# Minibinder design against general stress protein 39

The target is general stress protein 39, a bacterial protein, and the sequence used may cover only one domain. Its site combines largely hydrophobic helix surfaces and nearby loops with the edge of a strand.

Target sequence: MSLSALNEFNLDFFSLKGKNAIVTGGNSGLGQAFAVALAKAGANLFIPSFIMDKGETRELIEQQGVQVEFLQIDITEKGAPAKVIAQCVERFGSVDIFS

Starting binder, 90 residues: MSAFDKFEDNIKKLYESMPDEESKEIIKEILDQAKEFKESDTGEFTIKNFDGDILDIYANLKDDESREGLLLAALFAVIIYYIEKNKKNN

Backbone model:
Amino acid sequence: MSLSALNEFNLDFFSLKGKNAIVTGGNSGLGQAFAVALAKAGANLFIPSFIMDKGETRELIEQQGVQVEFLQIDITEKGAPAKVIAQCVERFGSVDIFS
Amino acid sequence: MSAFDKFEDNIKKLYESMPDEESKEIIKEILDQAKEFKESDTGEFTIKNFDGDILDIYANLKDDESREGLLLAALFAVIIYYIEKNKKNN
């Protein structure tokens, strides 16, 4: 997916400033588009993914002035959702949005 | 002017610029869903297309501004993703 179209729309209403979002698979496809849109609105991103980010998604999100962390994990593994939530809370202090 | 009104204005401009009817129908369907999502009080909503659910979101947001911001971020992401997907598939 080309992300240049996302940069052409202005979503900097900052309605989500101070909120923390988990976006599963947020480094590709629709998840990536959603993570970038959340970042444009001011949210910090925690992105669990089976495939480690190659730097593209981190750069797009950090350009919005928010924080992003990635976790390479198989979300289908028993206990994985709980680990993801716990690590997001450890890094950012809360989970306000989960997708 | 509300954030939703500003978003809708921007999306209508995008709608008018689209050269193909398939992309216009996608935008129209998503805008119709947005009106339904504004009434949600549960903090959970799902965005759908003709194929079914495409984005499930759970949120613990209590103030109207952050709930609206989440809705707009989700709708924007879905609209852009499907428009770009249709361009590549054509």

In the starting design, binder strand 2 pairs with the backbone of target residues D96 to S99. Binder helix 3 lies across target L6, F9, L30, F34 and A37, while helix 1 meets target F9 and F13. All structures and binding outcomes here are computed, and none is measured in an experiment. Substitutions are always in the binder, and each variant is built from and compared with the incumbent, the best design so far.

1. I57->W + V78->A greatly weakens the predicted association relative to the incumbent. Binder I57 rests against target F34, and binder V78 grazes target L30. The variant cannot be placed reliably on the target, so its contacts are unknown. Tryptophan may be too bulky for the space beside F34, but its effect cannot be separated from that of the alanine.

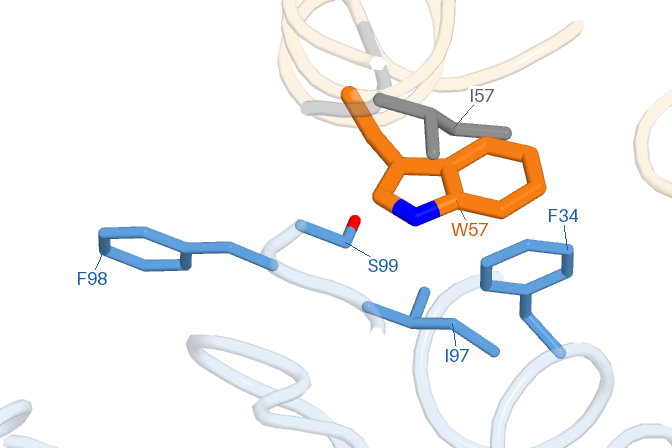
I57->W near target F34, I97, F98 and S99, with the old side chain in gray, the new one in orange and target residues in blue. Throughout, dashed lines are the polar contacts of just the one model drawn; the text goes by what most predictions agree on, which may be fewer bonds.

2. L61->R + A74->S sends predicted binding sharply downward. In the incumbent, loop residue L61 lies against target K19 and I97, and A74 in helix 3 sits on target F34. No dependable arrangement emerges for the variant. A positive charge beside K19 and a hydroxyl against an aromatic ring are both plausible costs.

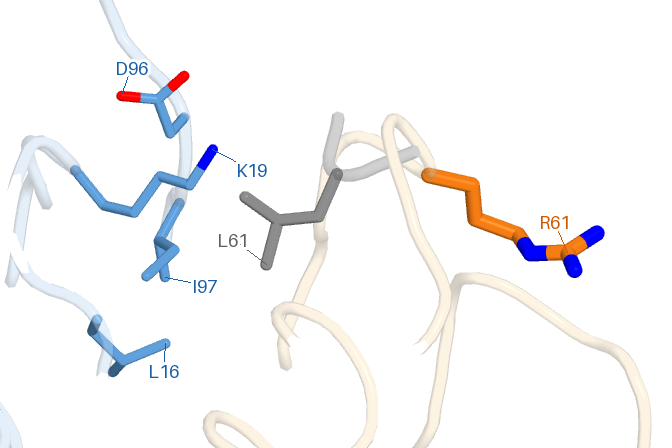
L61->R with target L16, K19, D96 and I97.

3. In the L70->N variant, modelled binding is far weaker than in the incumbent. Binder L70, in helix 3, bridges target F34 and I97, and with asparagine there the binder's placement becomes uncertain. This single substitution suggests that the space between the target's helix and strand needs a hydrophobic filler, a job that a polar amide does poorly.

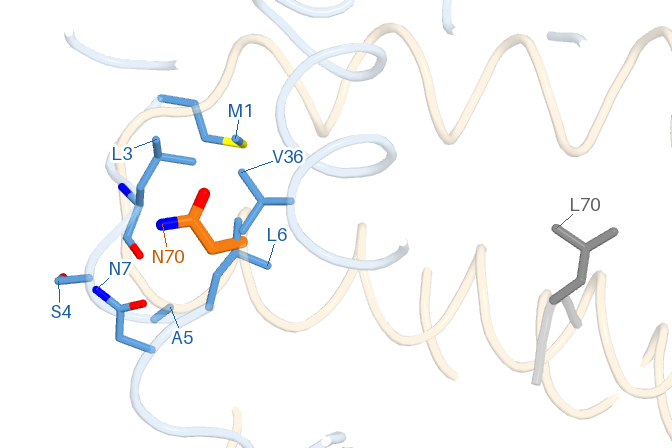
L70->N, overlaid on the incumbent's pose, with target residues including M1, L3, L6 and V36.

4. Y58->F + A73->E greatly weakens the expected association. Binder Y58 makes a backbone hydrogen bond with target F98, and binder A73 nestles against target A37 and L38. The variant's contacts cannot be assigned with confidence. Phenylalanine can offer the same backbone bond, so a larger, charged residue in the hydrophobic spot at 73 is the likelier cause, though the pair does not isolate it.

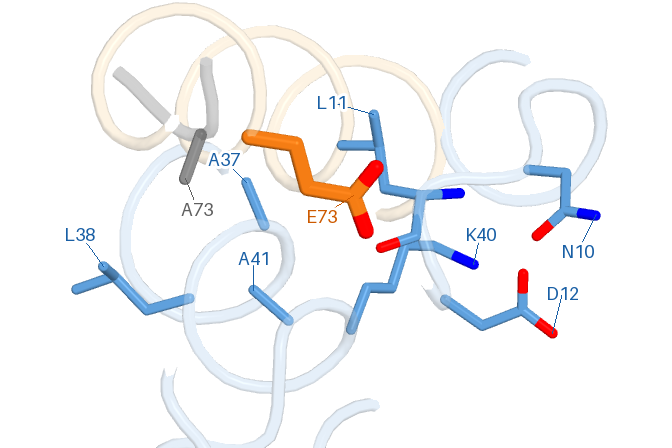
A73->E, overlaid on the incumbent's pose, with target residues including L11, A37, L38 and K40.

5. G69->P moves predicted binding downward. Binder G69, in helix 3, only brushes target S15 and L16, whereas proline presses against both and also reaches target F14. The added contact does not explain the loss. Proline lacks an amide hydrogen and restricts the backbone, so it may strain the helix.

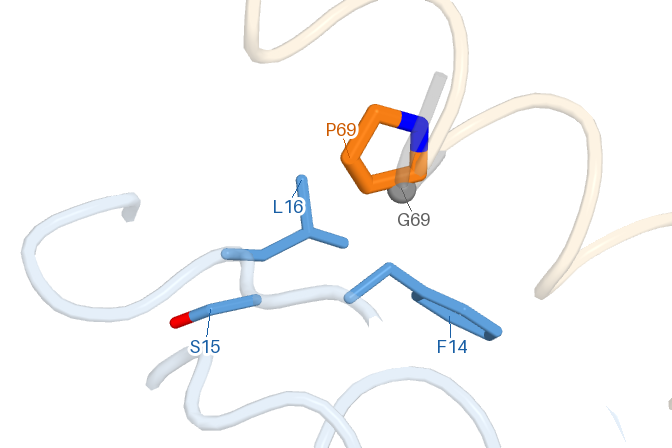
G69->P with target F14, S15 and L16.

6. In the N60->K + E65->D variant, computed binding is far weaker than in the incumbent. Binder N60, in the loop after strand 2, forms a backbone hydrogen bond with target D96, while binder E65 makes only glancing contact with target S15. The variant has no trustworthy docked structure. Disturbing the end of the strand pairing could account for this, although either substitution may contribute.

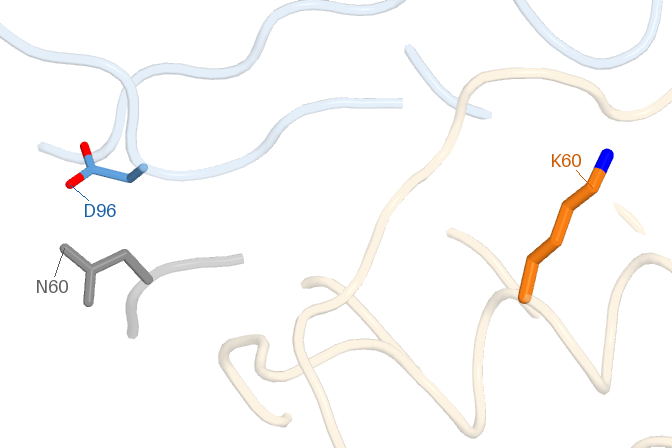
N60->K, overlaid on the incumbent's pose, with target D96.

7. N60->S greatly weakens the predicted association. The incumbent's bond from N60 to target D96 uses backbone atoms that serine also has, yet the variant finds no well-defined position on the target. Contacts alone do not account for this. Asparagine readily adopts turn conformations, so it may shape the loop between strand 2 and helix 3.

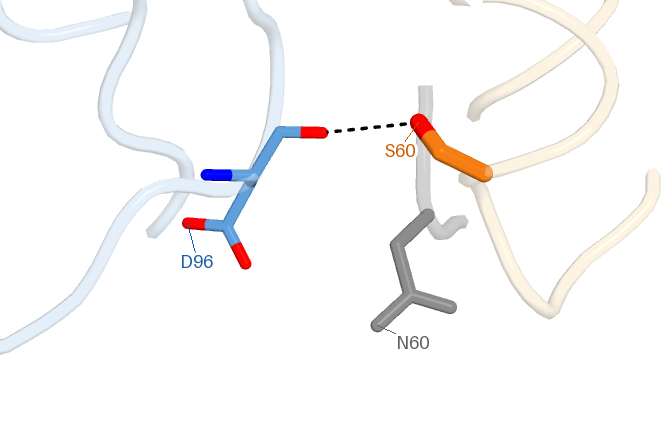
N60->S with target D96.

8. Y58->I + A77->M takes expected binding steeply downward. Binder Y58 pairs with the backbone of target F98, and binder A77 fits against target A33 and F34. How the variant would sit is unclear. A long methionine could hold helix 3 away from the target helix, but the strand substitution may share the blame.

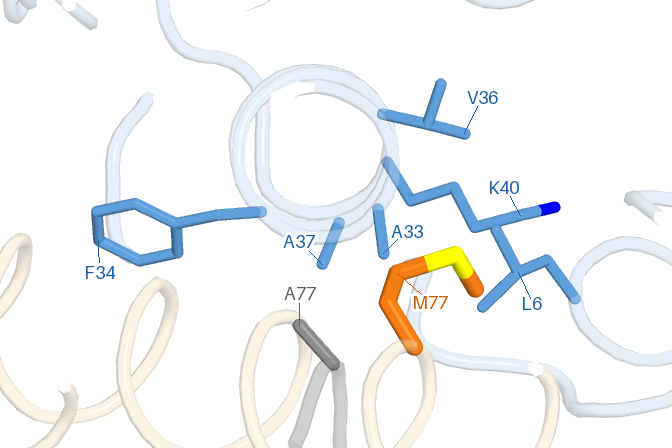
A77->M, overlaid on the incumbent's pose, with target residues including L6, A33, F34 and A37.

9. In the S17->E + I57->V variant, predicted binding is stronger than in the incumbent. Binder position 17, in helix 1, has no lasting target contact as either serine or glutamate, and V57 keeps the contact that isoleucine has with target F34. The contacts leave the gain unexplained. Glutamate may stabilize the helix, or the smaller valine may fit more easily. Both substitutions are carried forward.

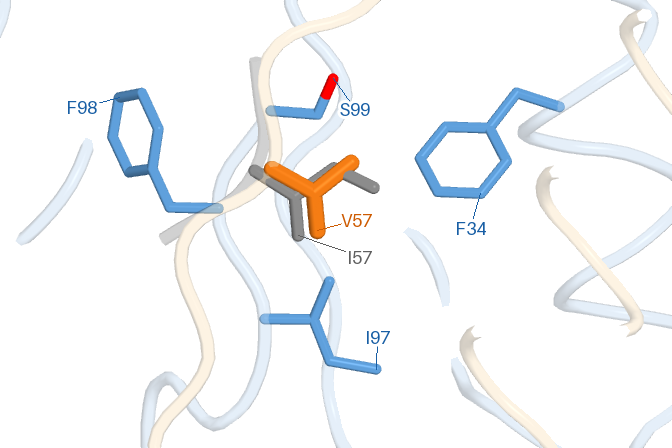
I57->V with target F34, I97, F98 and S99.

10. A3->M + N10->F strengthens the modelled association relative to the incumbent. Both positions are in helix 1, where A3 only skims target F13 and N10 skims target F9. Methionine lies against target F13 and S15, and phenylalanine covers target A5, L6 and F9, a nonpolar patch suited to an aromatic ring. Further along, binder K13 gains a salt bridge with target E8, and binder E17 now touches target L3 and hydrogen-bonds to the backbone of target S4. Binder L72 and V78 lose their contacts with target F14 and L30, respectively. Fuller engagement of helix 1 seems to outweigh those losses, and the pair joins the incumbent.

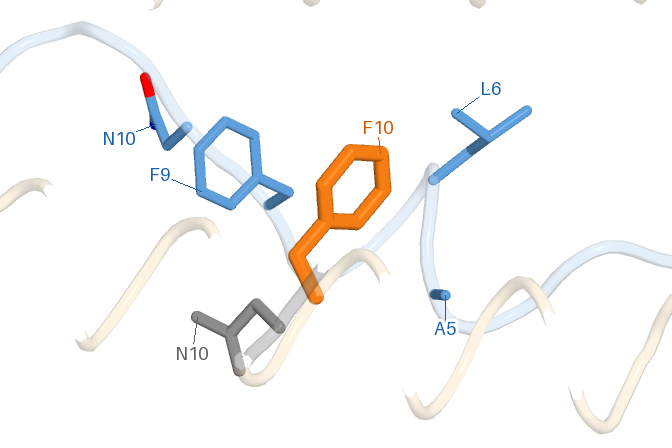
N10->F with target A5, L6, F9 and N10.

11. E17->G + I83->W shifts computed binding downward. Binder E17 lies along target L3, S4 and A5, hydrogen-bonding to the S4 side chain and the backbone of S4 and A5. Binder I83, in helix 3, meets target L3 and L6. Neither replacement holds a steady contact, and the K13 salt bridge disappears. Binder I47 picks up target L30 and F34, but apparently cannot make up for the looser hold on the target's N-terminal segment.

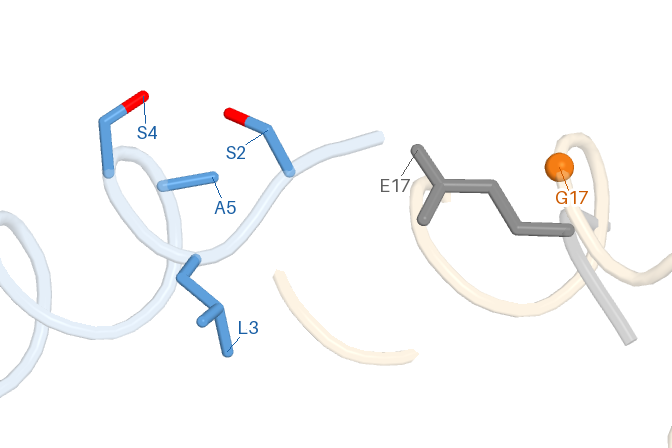
E17->G with target S2, L3, S4 and A5.

12. In the A74->L variant, expected binding is weaker than in the incumbent. Leucine touches target F34 as alanine does, and binder A73 gains contact with target L38. However, binder E17 loses its contact with target L3 and its hydrogen bonds to target S4. Extra bulk in the middle of the interface may tilt the binder enough to disturb its edge.

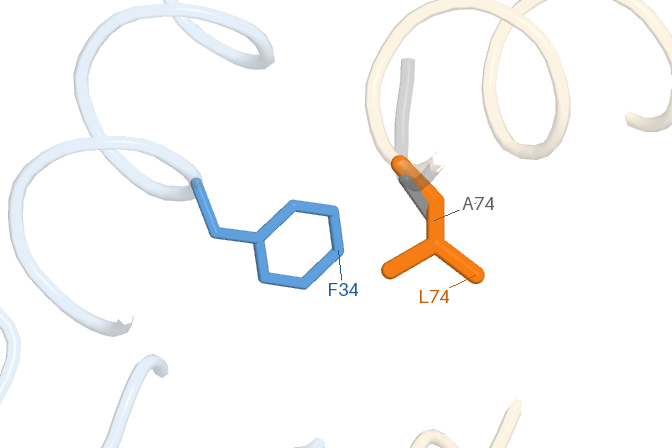
A74->L with target F34.

13. K13->T + E17->I greatly weakens the predicted association. Binder K13 rests on target A5 and pairs with target E8, while binder E17 hydrogen-bonds to target S4 and A5. Neither new residue stays in touch with the target, and binder M18 loses target L3. Threonine cannot replace the charge, nor isoleucine the hydrogen bonds, and both are beta-branched, which may also unsettle helix 1.

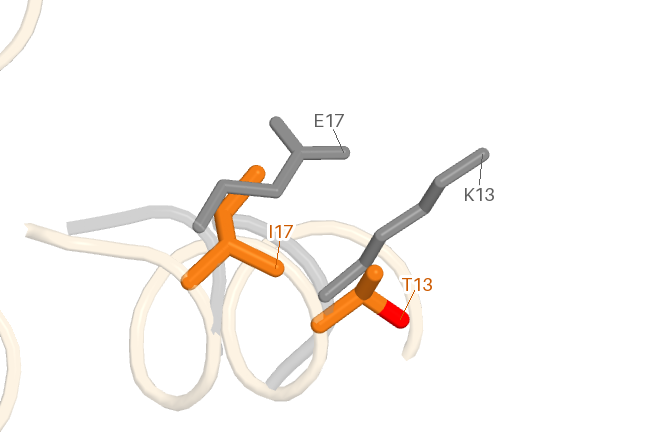
K13->T + E17->I, with the incumbent overlaid on the variant's pose and no target residue near enough to draw.

14. E17->F + A77->F drives modelled binding sharply downward. Binder F17 keeps none of glutamate's contacts. Binder F77 retains target A33 and F34 and adds L30, and binder D63 gains a salt bridge with target K19. In helix 1, however, M3 loses target S15, F10 loses target L6, and K13 loses its salt bridge. The missing glutamate, a wedge effect from the ring at 77, or both may be responsible.

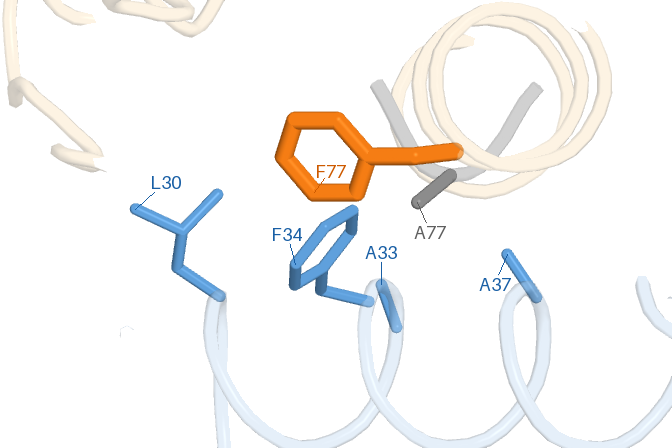
A77->F with target L30, A33, F34 and A37.

15. In the Y58->S variant, predicted binding is about as strong as in the incumbent. Serine keeps the backbone hydrogen bond from strand 2 to target F98, although binder M3 loses contact with target S15. The position appears to work through its main chain, with little need for the aromatic ring. The incumbent keeps Y58.

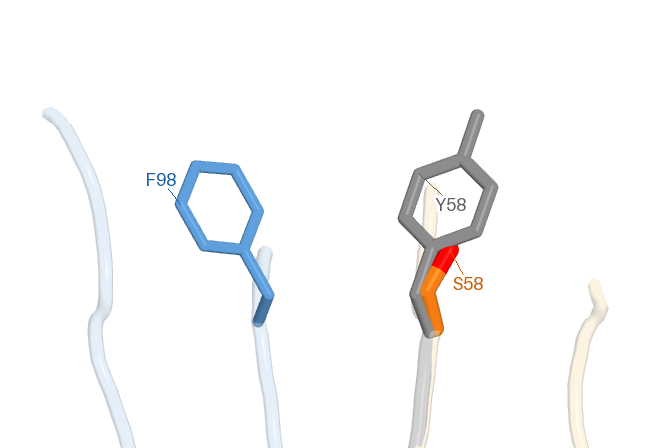
Y58->S with target F98.

16. L72->V strengthens the computed association relative to the incumbent. Binder L72, in helix 3, has no persistent target contact at this stage, whereas valine settles against target F9. Binder K13 also gains a hydrogen bond to target S4. The shorter hydrophobic side chain may let the target's N-terminal region sit more snugly against helices 1 and 3. The substitution is kept.

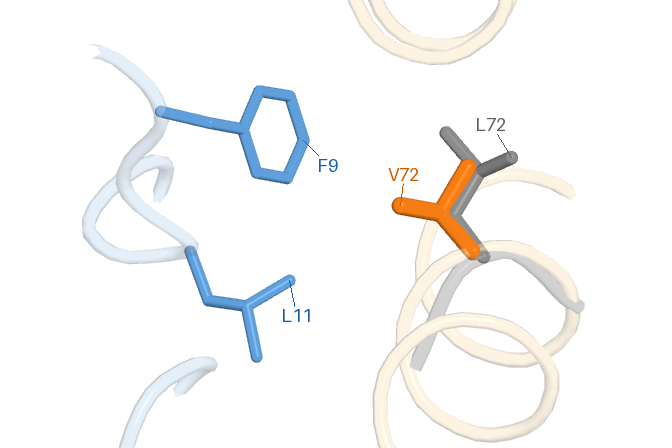
L72->V with target F9 and L11.

The best design overall is variant 16, which carries A3->M + N10->F + S17->E + I57->V + L72->V. It is predicted to bind far better than the starting design, and its interface is modelled with confidence.

Final sequence: MSMFDKFEDFIKKLYEEMPDEESKEIIKEILDQAKEFKESDTGEFTIKNFDGDILDVYANLKDDESREGLLVAALFAVIIYYIEKNKKNN

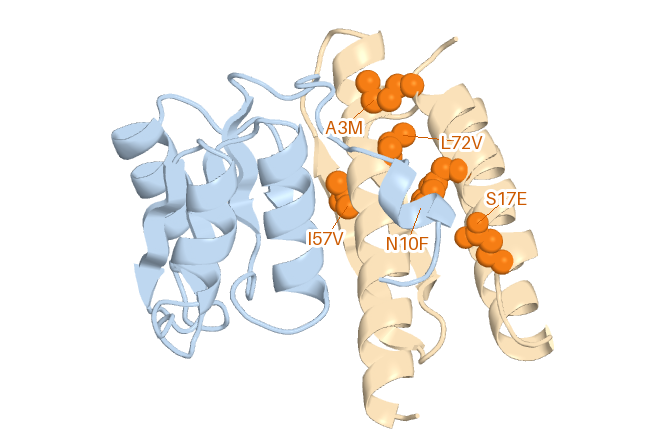
The whole final complex, with the target in pale blue, the binder in pale orange and side chains that differ from the start as orange spheres.

The predictions favor a closely fitted hydrophobic core around target F34 and I97. On the binder, that means aliphatic side chains at L55, V57, L61 and L70, and small ones at A73, A74 and A77. The case for staying small is direct at 74 and rests on paired substitutions at 73 and 77. Beside this core, binder residues 56, 58 and 60 hydrogen-bond along the target's strand edge. Position 58 tolerates serine, whereas 60 does best as asparagine.

The predictions also favor a second hold on the target's N-terminal region. Hydrophobic binder residues F10, V72 and F76 gather around target F9, binder M3 covers target F13, and binder I83 meets target L3 and L6. A positive side chain at binder 13 pairs with target E8, and a glutamate at binder 17 accepts hydrogen bonds from target S4 and A5. The changes to avoid, on these predictions, are polar or bulky residues in the core, proline at 69, and the loss of the charged side chains at 13 and 17, even when new contacts appear elsewhere.